Q: The target is a phage excisionase from Betaproteobacteria: MKWVKLTKYCALSGDTPDAVYAKNRKRIWIEGIHYRKVEDGCIWINIEEVEKWVAQVPVQPQQRHVA

The starting nanobody, numbered sequentially along its chain, is: QVQLVESGGGLVQAGGSLRLSCAVSGRTSGIRAMGWFRQAPGKEREFVATIYWIGDYTLYADSVKGRFTISRDTAKNMVFLQMNSLKIEDTALYYCAVREPGSYGSGDYFGPYQYWGQGTQVTVSS

Predicted complex (target, then binder):
Amino acid sequence: MKWVKLTKYCALSGDTPDAVYAKNRKRIWIEGIHYRKVEDGCIWINIEEVEKWVAQVPVQPQQRHVA
Amino acid sequence: QVQLVESGGGLVQAGGSLRLSCAVSGRTSGIRAMGWFRQAPGKEREFVATIYWIGDYTLYADSVKGRFTISRDTAKNMVFLQMNSLKIEDTALYYCAVREPGSYGSGDYFGPYQYWGQGTQVTVSS
């Protein structure tokens, strides 16, 4: 398992802390699986579980013009 | 637009090795990472390995750790997956994907892996 602090996750991924908070609040990510809050208020991200989750999220549709 | 071309798949005996390649063309300035994923018949697509551009930080699924190595060639925008000690359960269609920051638009979230290849088949025989 690979747990990293939220700040390292954001630096690697380019995601913002607010985007992470939103996923956690909406229960898109599950405490104990994708993240944990520790008693000092820090959030840790399991980036392996996040990568498993990202395999299944929708891609942004791209429409190509046909001439 | 970003295009991905996988290559290097094939049939190999258990215990053998294969090296997959993924070439990225088009606009590459937004890339944060590239990953390999796989899907066996009747199973969900699963994470295999990711390499992040910052620090060449690598991440592996537990099932492949110690056997597979992800690497990249920055100059060519290529990513490789060296697969050693292959097992029958590694049989799958292997996809590469490009990670950009996920989007939180007005009401929709799109995942950070916006571009996916068509896949290259790896078949491991006993």
């Amino acid at each position: 398992m690979k747990w990293v602090k939220l700040t390292k996750y954001c630096a690697l991924s380019g995601d913002t802390p607010d985007a992470v908070y939103a996923k956690n609040r909406k229960r898109i990510w599950i405490e104990g699986i994708h993240y944990r809050k520790v008693e000092d208020g820090c959030i840790w991200i399991n980036i392996e579980e996040v990568e498993k989750w990202v395999a299944q999220v929708p891609v942004q549709p791209q429409q190509r013009h046909v001439a | 637009q970003v295009q991905l071309v996988e290559s290097g798949g094939g049939l190999v005996q258990a215990g053998g090795s294969l090296r997959l390649s993924c070439a990225v063309s088009g606009r590459t300035s937004g890339i944060r990472a590239m990953g390999w994923f796989r899907q066996a018949p009747g199973k969900e697509r699963e994470f295999v390995a990711t390499i992040y551009w910052i620090g060449d930080y690598t991440l592996y699924a537990d099932s492949v750790k110690g056997r597979f190595t992800i690497s990249r060639d920055t100059a060519k925008n290529m990513v490789f997956l060296q697969m050693n000690s292959l097992k029958i359960e590694d049989t799958a269609l292997y996809y590469c994907a490009v990670r950009e920051p996920g989007s939180y638009g007005s009401g929709d979230y799109f995942g950070p892996y916006q571009y996916w290849g068509q896949g290259t088949q790896v078949t491991v025989s006993s």

A: Every structure and binding outcome here is a computational prediction, not a measurement.

Q: Is the nanobody with Y57->G and Y104->R a stronger or weaker binder than the starting one?

A: Weaker, by prediction, so the start remains the parent sequence. Y57 in CDR2 lies against the target's K8, L12 and I47, while Y104 in CDR3 has no consistent partner. The variant cannot be placed reliably. Losing the ring at 57 may cost hydrophobic packing, but either mutation could be responsible.

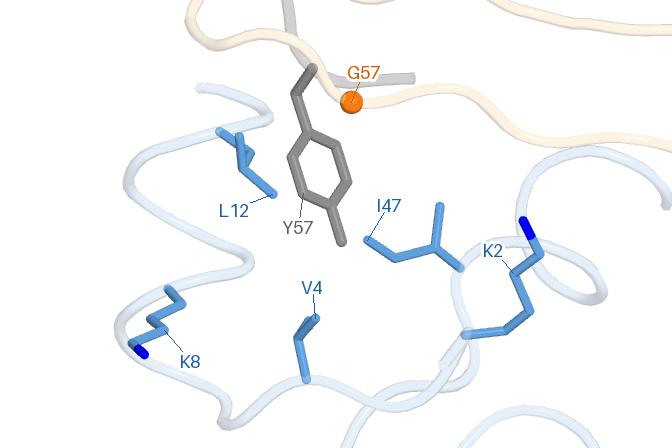
Y57->G, with the old side chain in gray, the new residue in orange, and target residues K2, V4, K8, L12 and I47 in blue. Throughout, dashed lines are the polar contacts of just the one model drawn; some don't hold up in repeat predictions, and the text doesn't count them.

Q: Characterise the binding outcome of Y113->E.

A: Greatly improved predicted binding, making this the parent sequence. The CDR3 tyrosine hydrogen-bonds to target E51 and touches V54, whereas glutamate holds no lasting contact. The nanobody shifts: its framework R45 bonds to the backbone of target V57 and its W116 meets V59, though other contacts go, including the bond from its R99 to target Y9. Removing the ring may allow a better overall fit.

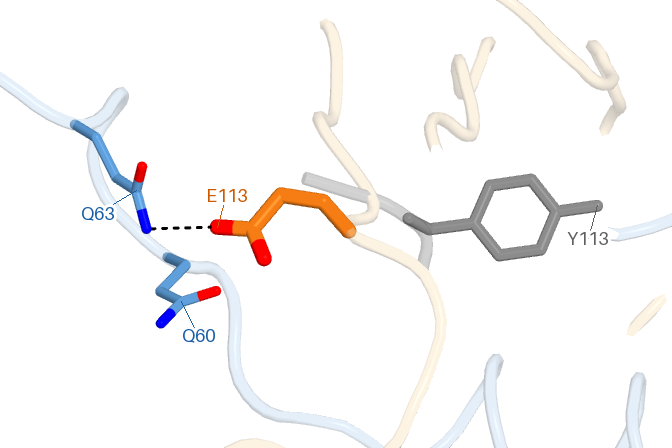
Y113->E near target Q60 and Q63, with the old binder laid onto the new pose.

Q: Do P101->K and E113->R together make a weaker or stronger partner for the target?

A: Stronger, the predictions suggest, and both are carried forward. In CDR3, lysine rests on target G14 as proline does, and position 113 stays unengaged. The pose moves, bringing binder P112 onto target V57 and taking binder Y104 off A19. Neither mutation can be credited alone, but a negative charge at 113 seems unnecessary.

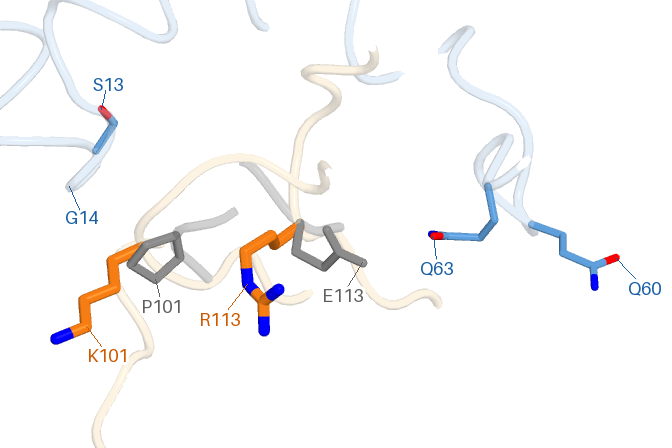
P101->K and E113->R with target S13, G14, Q60 and Q63.

Q: Does Y104->P bind more strongly or more weakly than the parent sequence?

A: More weakly in the model, so it is dropped. The tyrosine now lies against target Q63, while proline only grazes T16. As the pose shifts, binder F110 leaves target A22 and K26, and binder P112 leaves W53. Proline may constrain CDR3 unfavorably, or the missing tyrosine may itself be the cost.

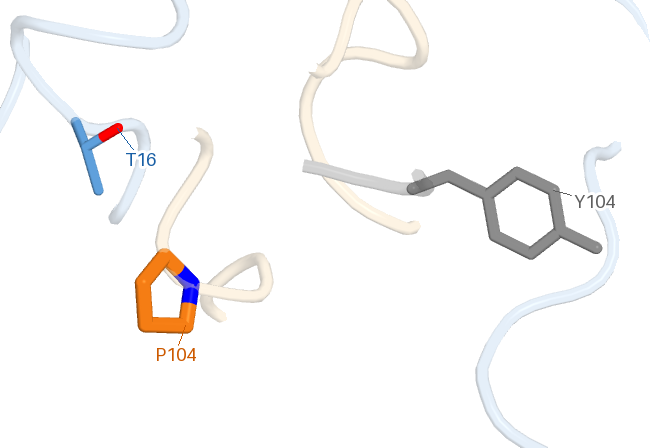
Y104->P near target T16, with the old binder laid onto the new pose.

Q: What is the binding outcome of G107->L?

A: Severely impaired, as computed, and glycine stays. This CDR3 residue has no stable target contact, and the variant has no dependable pose, so contacts do not explain the result. The loop may need glycine's flexibility or small size.

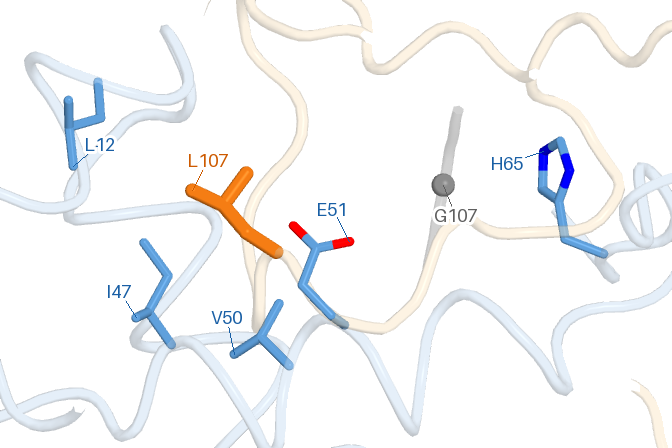
G107->L laid onto the earlier design's pose, with target L12, I47, V50, E51 and H65.

Q: Is the F110->Y variant a weaker or stronger partner?

A: Apparently neither, going by the predictions, so phenylalanine is kept. Both rings reach from CDR3 to target A22 and K23. Tyrosine exchanges target K26 for A19 and I28, and binder Y109 picks up target P58. This patch seems to accept either aromatic ring, with no net benefit from the hydroxyl.

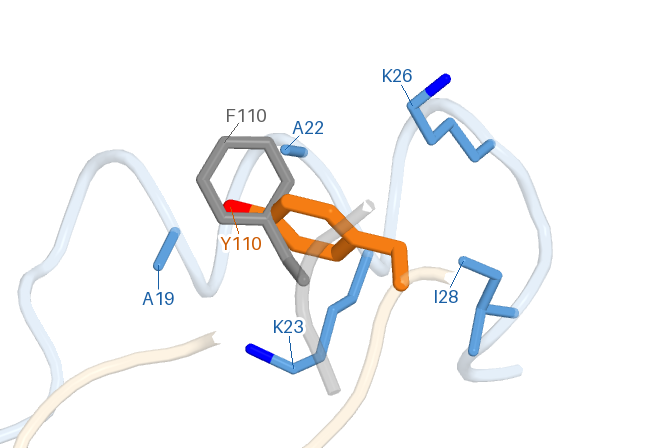
F110->Y with target A19, A22, K23, K26 and I28.

Q: With R32->I and Y109->N, is binding stronger or weaker?

A: It is predicted to be weaker, and neither is kept. R32 in CDR1 covers target S13 and G14, but isoleucine reaches only S13. Y109 in CDR3 rests on target Q62, while asparagine just brushes Q60. Binder K101 and Q114 also lose target G14 and V54, respectively. The shorter side chains may cover too little surface, though this step cannot separate their effects.

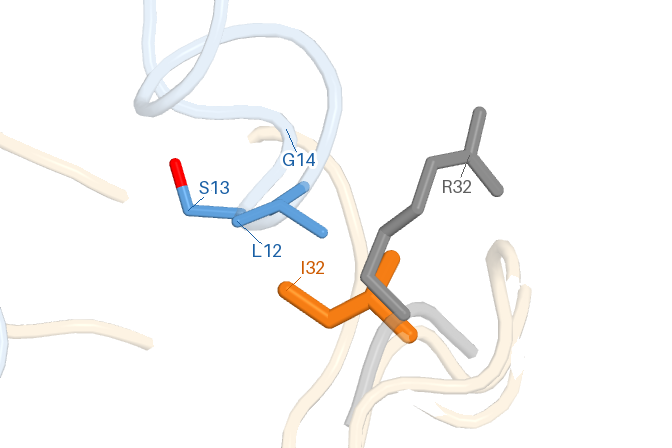
R32->I with target L12, S13 and G14.

Q: Characterise the outcome of R32->T with T50->H.

A: Greatly impaired modelled binding, so the parent sequence stands. Threonine at 32 only skims target L12 and S13. In CDR2, T50 hydrogen-bonds to target E51, and histidine keeps the contact without the bond. Binder R99, K101 and P112 lose packing too. A bulky ring may fit poorly where a small hydroxyl serves the carboxylate, but the mutation at 32 may share the blame.

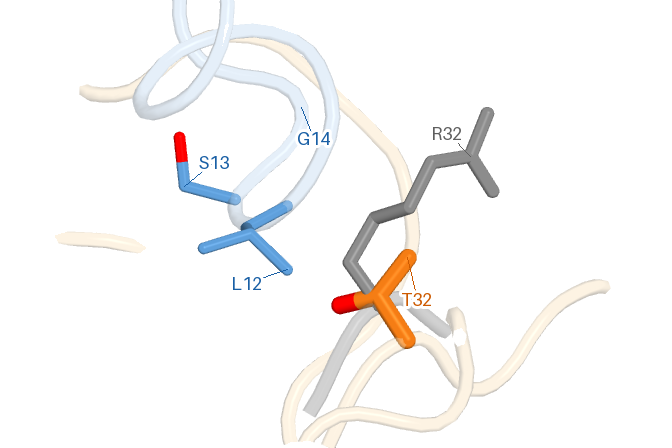
R32->T with target L12, S13 and G14.

Q: Does K101->R give a weaker or stronger partner?

A: Neither, it appears from the model, and lysine stays. Both long, positive side chains lie against target G14, and arginine's guanidinium finds nothing extra.

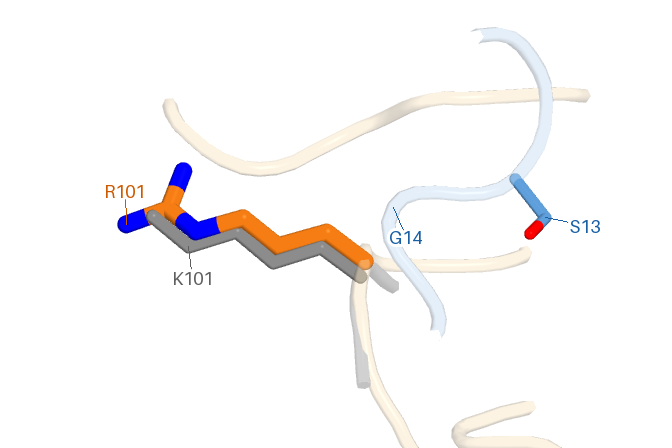
K101->R with target S13 and G14.

Q: Is P112->A stronger or weaker than the parent sequence?

A: Weaker, as predicted binding goes, so proline remains. It sits in CDR3 against the target's hydrophobic W53, V54 and V57, which alanine fails to hold. Binder K101 also loses target G14, and binder F110 loses A22 and K26, suggesting that proline helps shape the loop.

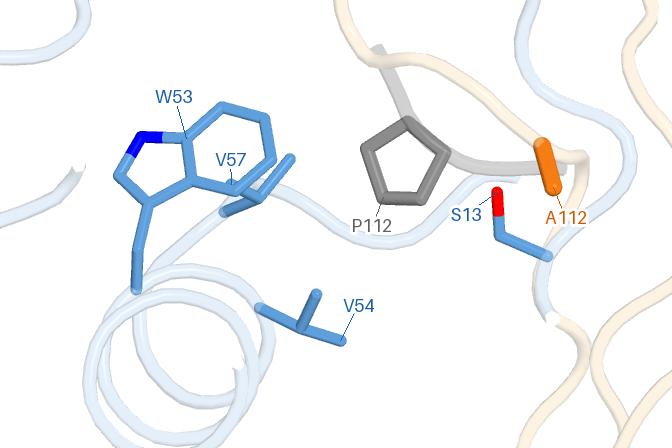
P112->A with target S13, W53, V54 and V57.

Q: How does Y104->S affect binding?

A: It impairs predicted binding and is dropped. Serine finds no replacement for the tyrosine's contact with target Q63, and binder Q114 comes off target V54. Since proline also does worse here, the large ring itself probably contributes.

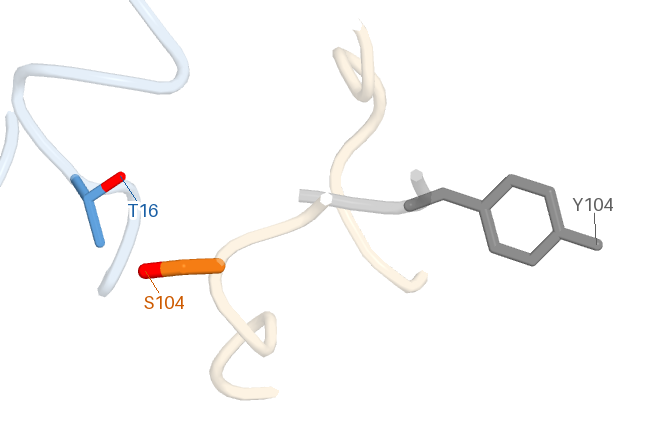
Y104->S near target T16, with the old binder laid onto the new pose.

Q: Is the Q114->L variant a weaker or stronger partner?

A: Stronger, the model indicates, and it becomes the parent sequence. Glutamine at this CDR3 position touches target V54, while leucine spans V54 and V57, plausibly a better match for these nonpolar side chains. The pose adjusts, with binder Y109 settling on target W53 and V57 and the backbone of binder F110 hydrogen-bonding to K23. Meanwhile, binder P112 leaves the hydrophobic patch.

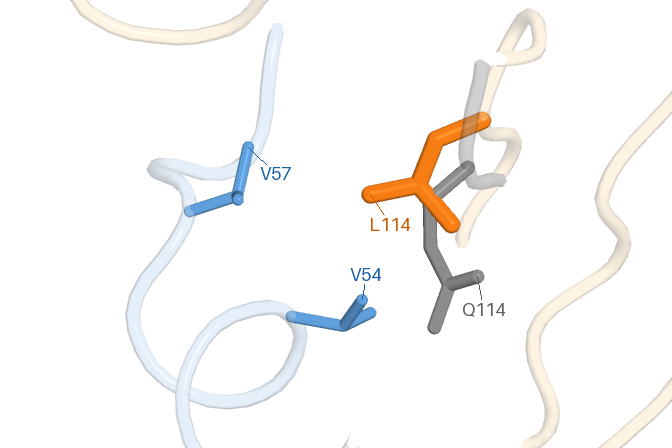
Q114->L with target V54 and V57.

Q: Do L59->R and K101->S make a stronger or weaker binder?

A: Much weaker, by prediction, and both are discarded. L59 in CDR2 contacts target K2 and I47. Arginine keeps I47 and forms a salt bridge with target E48, while serine at 101 hardly reaches target G14. Binder Y52 and I54 gain packing, yet the gains do not rescue the pair. The cost could lie in either mutation.

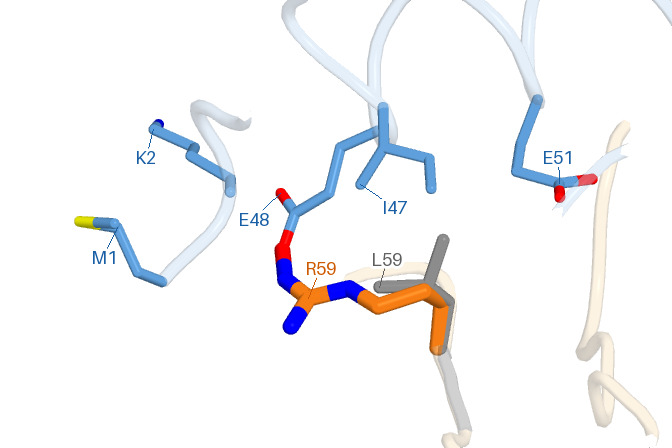
L59->R with target M1, K2, I47, E48 and E51.

Q: Characterise the binding outcome of I54->D.

A: Sharply impaired predicted binding, so isoleucine stays. From CDR2 it only lightly touches target A11 and L12, yet the aspartate variant has no trustworthy placement. A charge beside these nonpolar residues may be costly, or the loop may change shape.

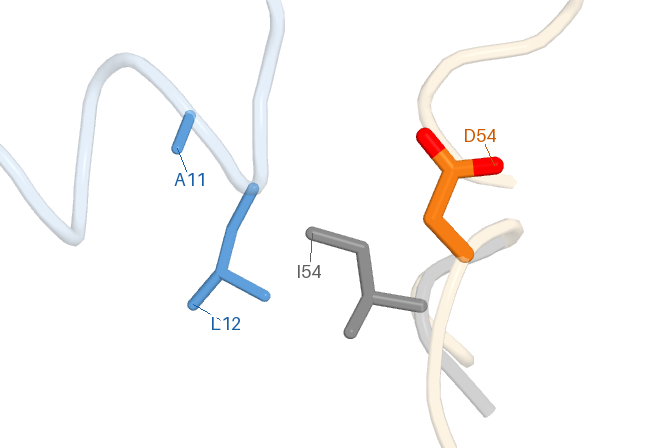
I54->D laid onto the earlier design's pose, with target A11 and L12.

Q: Does L114->R make a weaker or stronger partner?

A: Far weaker, it appears in the predictions, and leucine is retained. Arginine gives up target V54 and V57 and merely grazes V59. The pose shifts, breaking the hydrogen bonds from binder R45 to target V57 and from binder F110 to target K23, and binder Y109 leaves W53. This supports a need for a nonpolar side chain at 114.

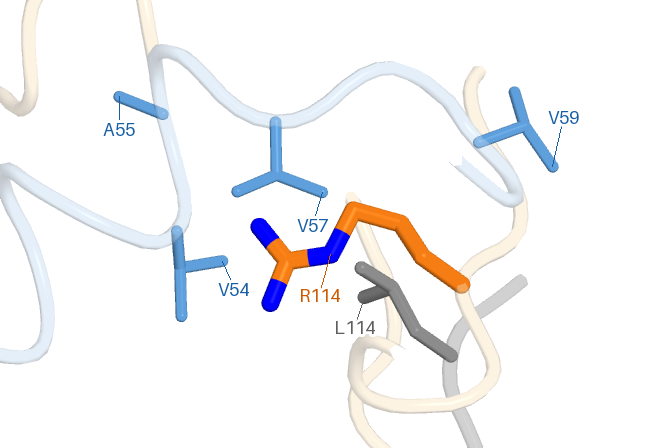
L114->R with target V54, A55, V57 and V59.

Q: Is L59->I a stronger or weaker binder than the parent sequence?

A: Weaker, as computed, so it is not kept. Isoleucine holds target I47 but trades K2 for E48. Binder R32, F47 and Y52 gain contacts, while binder Y109 loses target V57. The contacts do not clearly explain the decline, though leucine's shape may matter.

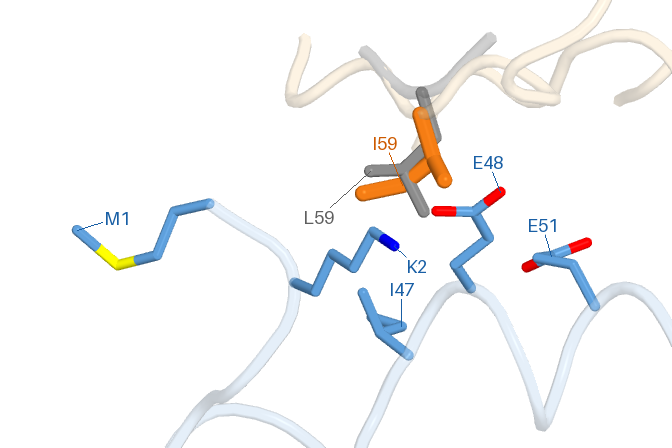
L59->I with target M1, K2, I47, E48 and E51.

Q: What is the outcome of T50->S with Y109->R?

A: Heavily impaired binding in the model, leaving the parent sequence unchanged. Binder T50 bonds to target E51 and binder Y109 lies on W53 and V57, but neither replacement keeps a stable contact, and the nanobody sits differently. Threonine's methyl may position its hydroxyl, and arginine may suit the hydrophobic patch poorly, but this step isolates neither effect.

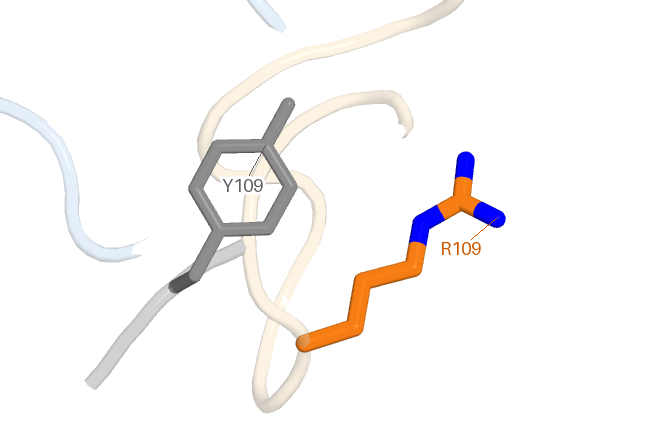
Y109->R, with the old binder laid onto the new pose and no target residue close enough to draw.

Q: Is the R99->N variant a weaker or stronger partner?

A: Much weaker, the predictions suggest, so arginine stays. It forms a salt bridge from CDR3 to target E51, whereas the shorter, neutral asparagine engages nothing consistently. The pose shifts, binder K101 and G102 lose target G14, and binder Y109 loses W53. The salt bridge probably anchors the loop.

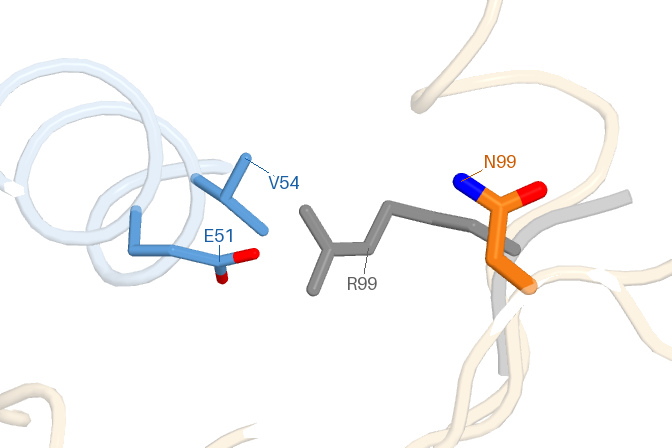
R99->N with target E51 and V54.

Q: Which design is best overall?

A: The one carrying P101->K, Y113->R and Q114->L, which has a confidently modelled interface and is predicted to bind far better than the start: QVQLVESGGGLVQAGGSLRLSCAVSGRTSGIRAMGWFRQAPGKEREFVATIYWIGDYTLYADSVKGRFTISRDTAKNMVFLQMNSLKIEDTALYYCAVREKGSYGSGDYFGPRLYWGQGTQVTVSS

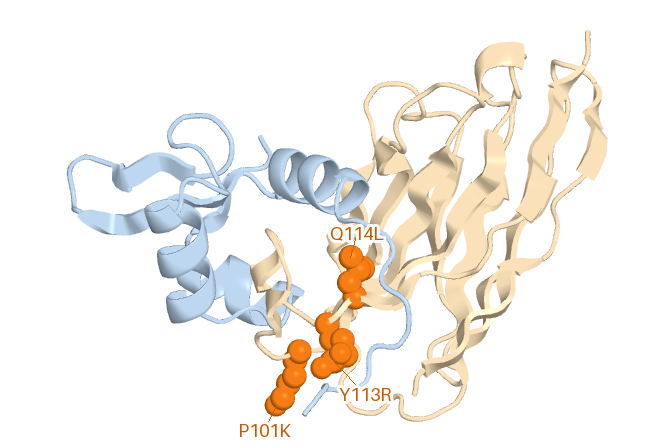
The whole final complex, with the target pale blue, the binder pale orange and the side chains that differ from the start as orange spheres.

Q: What does this target want from a binder?

A: The predictions favor polar partners around target E51: a salt bridge from binder R99 and hydrogen bonds from the hydroxyls of T50 and Y52. They also favor nonpolar cover for target W53, V54 and V57, supplied by leucine at binder position 114 and an aromatic ring at 109. The framework extends this surface, with binder F37 on target V54 and A55, W116 on V59, and R45 bonding to the nearby target backbone.

Around target S13 and G14, the favored designs keep binder R32, a lysine or arginine at 101, and a backbone hydrogen bond from G102. Elsewhere on the binder, they keep leucine at 59, tyrosine at 104 and proline at 112, with either phenylalanine or tyrosine serving at 110.

The predictions disfavor aspartate at 54, arginine at 114, leucine in place of G107 and asparagine in place of R99. They also disfavor the original tyrosine at 113 despite its hydrogen bond, so a contact is best judged by the fit of the whole interface.